Designing a minibinder for a Bradyrhizobium LprI family protein

The target is a lysozyme inhibitor LprI family protein from an unclassified Bradyrhizobium, possibly just one domain of it: MKHGRIRACDSISASSVTSPNERGKLMHAFAALLLALLINSPSSVAAAEPSSPSRKLCDPQKIRQTNVWVDCLQNALDKSETGLTTLVGKIAAAMRANDMLEEPKRDENRKLFEATQMKWLQLRDDDCKSFAANHAGLGFGAAQFRLVCLLDETVAREQTLKRRYRDDLQ

The starting design, a 74-residue minibinder and the first template, is: SFEELGVDPEELERQLYDAVKSGITEVVLEIPDEDGRLRTLTVFITPKSDDRYTVYIVDENGNFYRFNAVVEDD

Structure prediction before any mutation:
Amino acid sequence: MKHGRIRACDSISASSVTSPNERGKLMHAFAALLLALLINSPSSVAAAEPSSPSRKLCDPQKIRQTNVWVDCLQNALDKSETGLTTLVGKIAAAMRANDMLEEPKRDENRKLFEATQMKWLQLRDDDCKSFAANHAGLGFGAAQFRLVCLLDETVAREQTLKRRYRDDLQ
Amino acid sequence: SFEELGVDPEELERQLYDAVKSGITEVVLEIPDEDGRLRTLTVFITPKSDDRYTVYIVDENGNFYRFNAVVEDD
């Protein structure tokens, strides 16, 4: 019999997330206020380059030991993937609750969305593998470049889905 | 745990282990459920470290799951 095994440590299911019918009226007021400020602000300073999520969460200038920095990236990635999976679940739940559509169409739309997310995960991994290979010499830093890429892409995807499905998540 | 998928978790673990050791990250698995009927799982595996993986699964109903998993070699 095989001696090794793979076992789950934890899990989160998109299908177990209920519809996001949280009270959003106060958040809507804040969002509208912040958006209005951003729209009305003159473009007076374009110099600040936005820090990537990986640099904001795991600053290599503050975390000088490589093993501690890598641990930070791995933990941040796990947290961001959990947040993204939870968000996918909320969007899928909103699709199930869309009373403007008949049940078969709701289910079809949900399945397409969740299948698209699986394809995005495959693309993310391929992109980050390519990035890491291009930036790591023979054995140099490939794992770190890959983790930075995975984290940054995962946070960016979460932000994209939040923006795209903002009205559905209310 | 893998039990929330409604399939035989030991068989799923065996097939996932074989996929990981073969370097396979995208696979369609056939796993018996509690009634012995084979269920199709679409699996994507993201390596995280030497022994740690994230396993993404879509079941036959299109439900999406994420598991953190660890490989234990005897």

In this design, the binder's fourth strand pairs with the target's backbone between Arg5 and Ala14, while its sheet rests against helical target residues including Glu81, Met118 and Leu121. All structures and effects on binding here are computed, not measured, and may be mistaken.

What does F64L do? Binder Phe64, in the fourth strand, pairs with the backbone of target Ala14 and lies against Glu114, Gln117, Met118 and Leu121. The mutant scores level with the template, which stays. The binder shifts, and Leu64 meets target Leu147 instead, so new contacts may offset those lost.

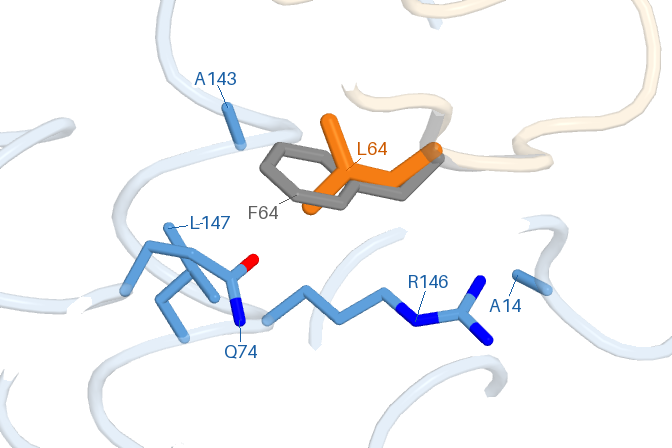
F64L near target Ala14, Ala143 and Leu147, with the old binder laid onto the new pose, the old side chain gray, the new one orange and target residues blue. Here and below, any dashes link polar atoms that lie close in one sampled model; a bond that most other predictions lack is treated as absent in the text.

How does T42H fare, given that binder Thr42, in the second strand, only grazes target Met118? It scores above the template and replaces it. The binder repositions, and His42 settles against target Gly139 and Phe140. Binder Glu26 and Val28 also reach Phe140, while Phe44 leaves Met118 and Leu121. A flat ring plausibly suits this glycine and aromatic patch, though the gain may reflect the whole rearrangement.

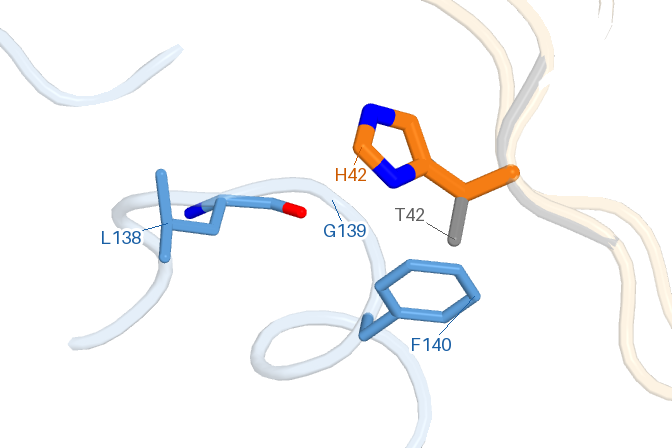
T42H beside target Gly139 and Phe140, with the old binder laid onto the new pose.

In this pose, binder Thr46, further along the second strand, hydrogen-bonds to the backbone of target Asn67 and touches Asp71. What comes of T46V? The mutant scores far above the template and is carried forward. Val46 rests against both residues without the hydrogen bond. Swapping a hydroxyl for a methyl group may give a better fit with less polar surface to strip of water.

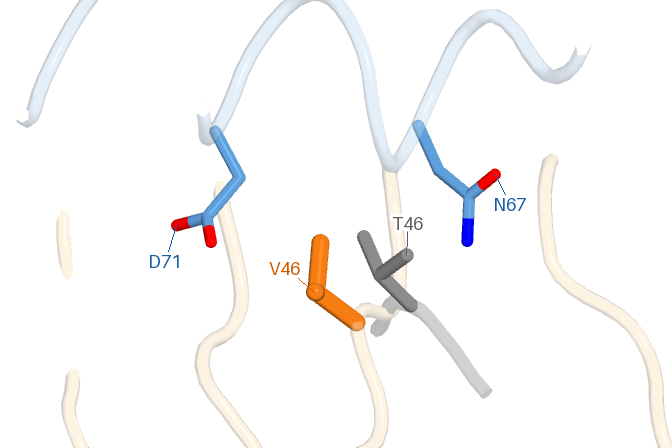
T46V beside target Asn67 and Asp71.

Binder Val70, in the fourth strand, pairs with the backbone of target Arg7 and touches Cys9. Does V70L change anything? It scores about the same, leaving the template in place. Leu70 keeps the pairing but loses Cys9, and binder Asn68 picks up target Asp10. The backbone probably matters more here than the choice between two similar side chains.

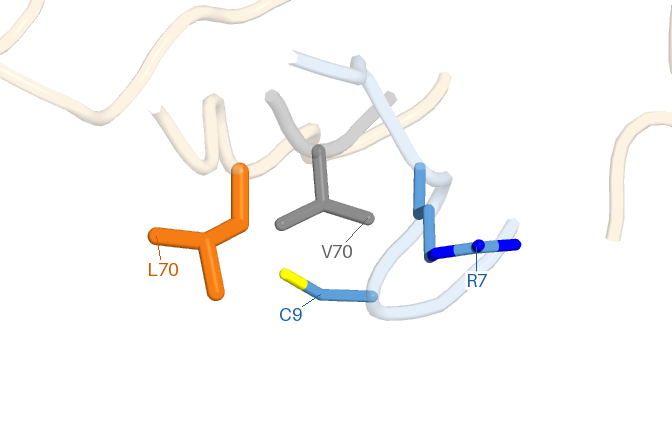
V70L beside target Arg7 and Cys9.

What about F64H, now that binder Phe64 sits against target Ala143 and Leu147? This mutant scores far below the template and is dropped. No reliable pose emerges. Since leucine was tolerated, albeit in an earlier template, the likely requirement is a nonpolar side chain, which histidine's polar ring does not supply.

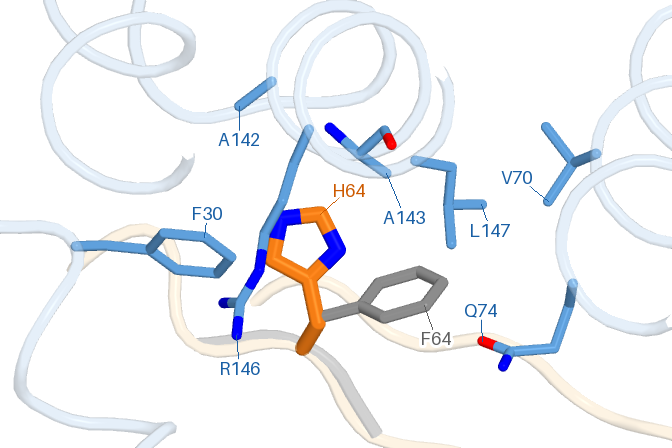
F64H laid onto the template's pose, near target Ala143 and Leu147.

V46E puts an acid where binder Val46 contacts target Asn67 and Asp71. How does it compare? It scores far below, and valine stays. The complex cannot be modelled with confidence, but a longer, negative side chain would probably be repelled by Asp71. Valine, threonine and glutamate together suggest that this spot prefers something compact and nonpolar.

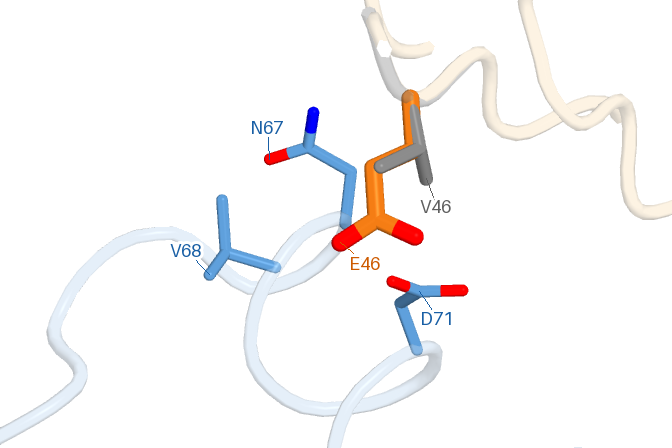
V46E laid onto the template's pose, beside target Asn67 and Asp71.

Binder Thr54, in the third strand, makes only slight contact with target Asp71. What is the effect of T54N? The score is essentially unchanged, and so is the template. Asn54 hydrogen-bonds to Asp71, but the new bond may do little more than replace one with water.

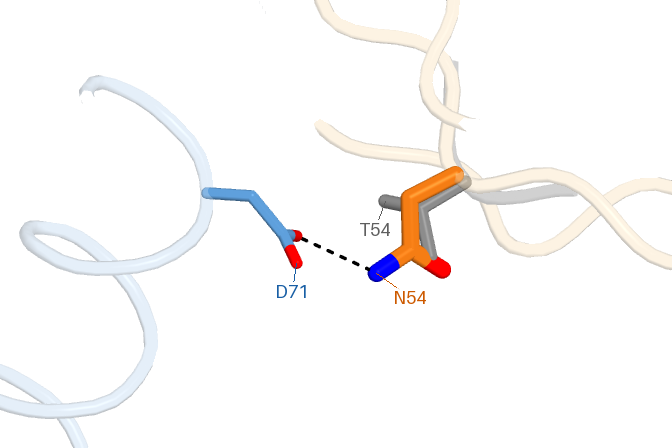
T54N beside target Asp71.

Where does E13Y land? Binder Glu13, in the first helix, forms a salt bridge with target Arg5 and touches Ile6. The mutant ties with the template, near enough, and is not kept. Tyr13 spreads across target Ile6, Arg7 and Ala8, and this wider packing may just balance the lost charge pair.

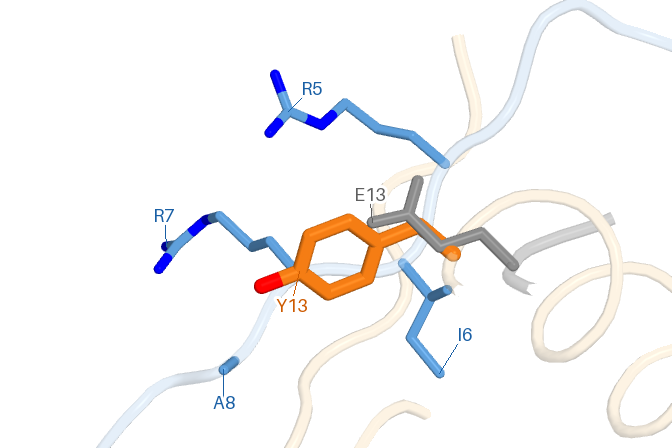
E13Y beside target Arg5, Ile6, Arg7 and Ala8.

At the start of the fourth strand, binder Gly62 brushes target Leu138 and Asn63 has no lasting contact. What happens with G62N/N63D? The pair scores above the template and takes its place. Asn62 hydrogen-bonds to the backbones of target Gly137 and Gly139, lies against Leu138, and bonds to Arg146 through its own backbone. Asp63 forms a salt bridge with target Lys129, which also bonds to the backbone of binder Asn61. The polar network probably anchors this end of the strand, but the result cannot divide the credit between the mutations.

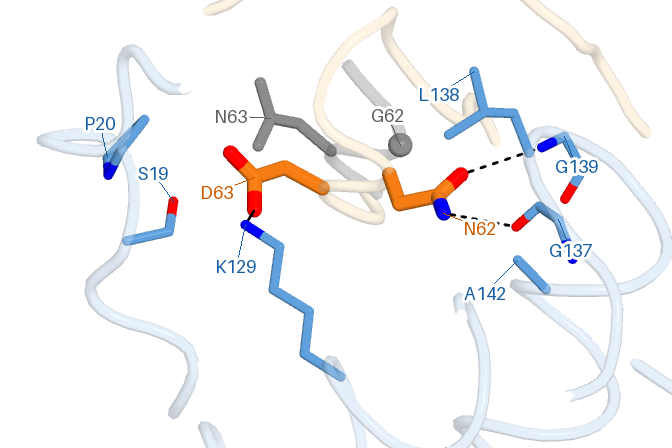
G62N/N63D near target Lys129, Gly137, Leu138 and Gly139.

Binder Lys48, in the second strand, makes a salt bridge with target Asp71. How does K48M perform? It scores far below the template and is discarded, with no dependable pose. Methionine is similarly long and flexible but neutral, so the positive charge is probably what counts.

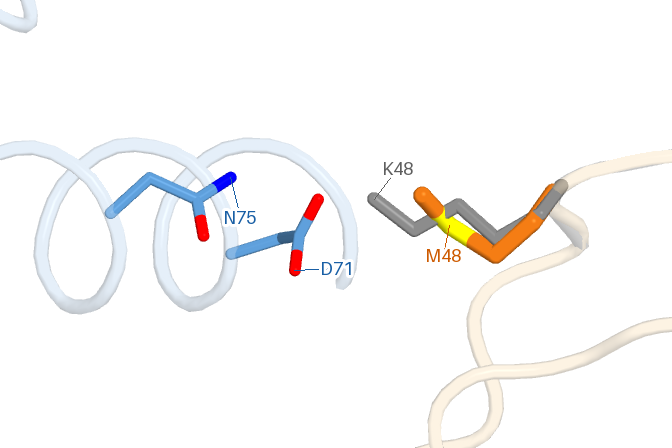
K48M laid onto the template's pose, near target Asp71 and Asn75.

And E72S? Binder Glu72, in the fourth strand, pairs with the backbone of target Arg5 and forms a salt bridge with Arg7. The mutant scores on a par with the template, which is retained. Ser72 preserves the pairing and gives up the bridge, suggesting that this charge pair adds little.

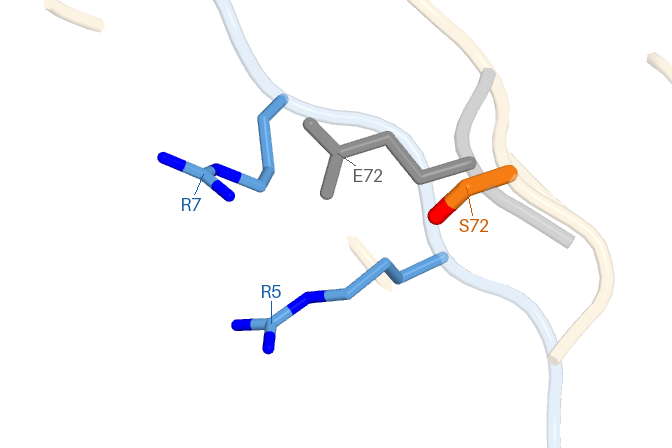
E72S beside target Arg5 and Arg7.

What follows from E26K, a charge reversal where binder Glu26, in the first strand, touches target Thr66 and Phe140? The score hardly moves, and glutamate stays. Lys26 loses Thr66 but still meets Phe140. Either side chain can presumably lay its carbon stem against the ring, whatever the charge at its tip.

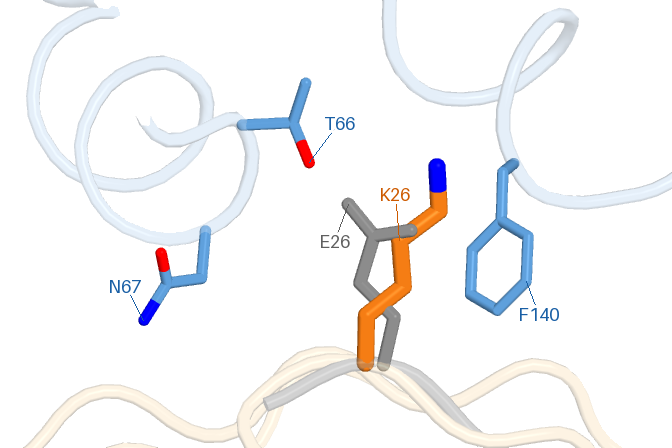
E26K near target Thr66 and Phe140.

Binder Phe44, in the second strand, nestles among target Thr66, Asn67, Val70 and Phe140. What does F44H yield? It scores far below the template and is set aside. Of those four, His44 retains only Phe140, and binder Asn62 loses its hold on target Gly137 and Leu138. The smaller, more polar ring seems to fill this space poorly, with effects that spread across the interface.

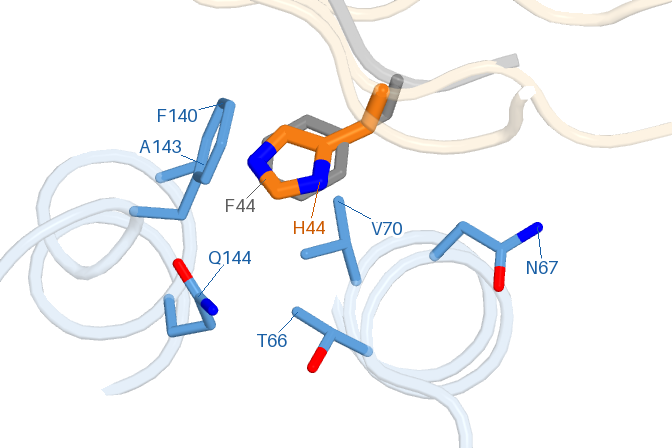
F44H among target Thr66, Asn67, Val70 and Phe140.

How does D63S turn out, given binder Asp63's salt bridge with target Lys129? The mutant scores below the template, so aspartate remains. Ser63 hydrogen-bonds to target Ser16 instead, and binder Asn62 loses its backbone bond to Arg146. This suggests that the acid contributes in its own right, although it leaves Asn62's share of the earlier gain unknown.

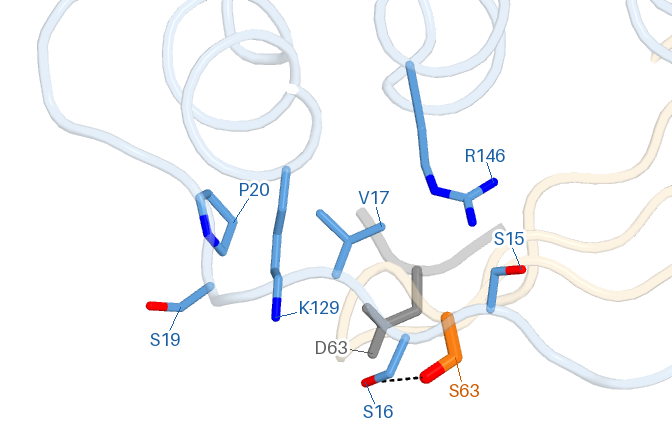
D63S near target Ser16, Lys129 and Arg146.

Binder Val27, in the first strand, scarcely reaches target Phe140, and Phe67, in the fourth, rests on Ala8. What is the result of V27L/F67D? It scores below the template and is not adopted. Leu27 remains marginal, Asp67 only skims target Ala8 and Cys9, and binder Phe2 loses target Arg7. Lost nonpolar packing at position 67 is a plausible cause, but neither mutation is tested alone.

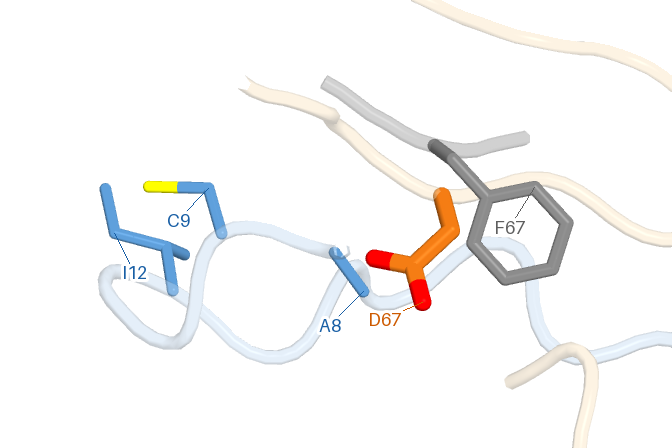
F67D, from V27L/F67D, near target Ala8, Cys9 and Ile12.

The best design carries T42H/T46V/G62N/N63D and scores far above the start, with a confidently predicted interface: SFEELGVDPEELERQLYDAVKSGITEVVLEIPDEDGRLRTLHVFIVPKSDDRYTVYIVDENNDFYRFNAVVEDD

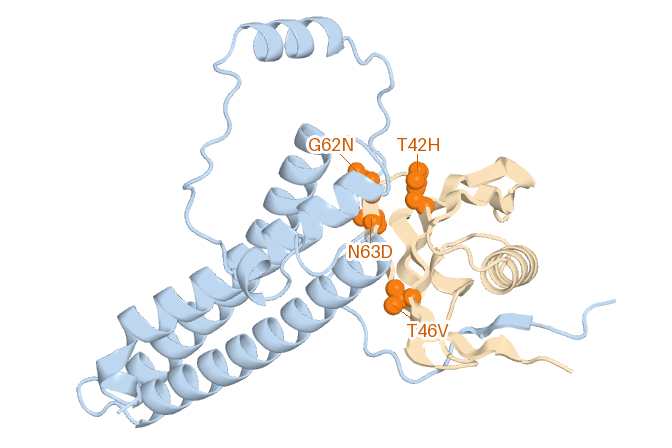
The final complex, with the target pale blue, the binder pale orange and side chains that differ from the start as orange spheres.

For this target, the predictions favor a binder that pairs its fourth strand with the target's backbone from His3 to Cys9 and covers the neighboring helices and loop with its sheet. The main packing comes from binder Phe44 against target Val70 and Phe140, a nonpolar residue at 64 against Ala143 and Leu147, and a compact valine at 46 against Asn67 and Asp71. Histidine at 42 suits target Gly139 and Phe140.

They also favor a positive charge at binder position 48 for target Asp71 and an acid at 63 for Lys129, alongside Asn62 at the Gly137–Gly139 loop. Binder positions 13, 26, 54, 70 and 72 each tolerate the one alternative tried. The predictions argue against histidine at 44 or 64, glutamate at 46, loss of the charge at 48 or 63, and the combination V27L/F67D.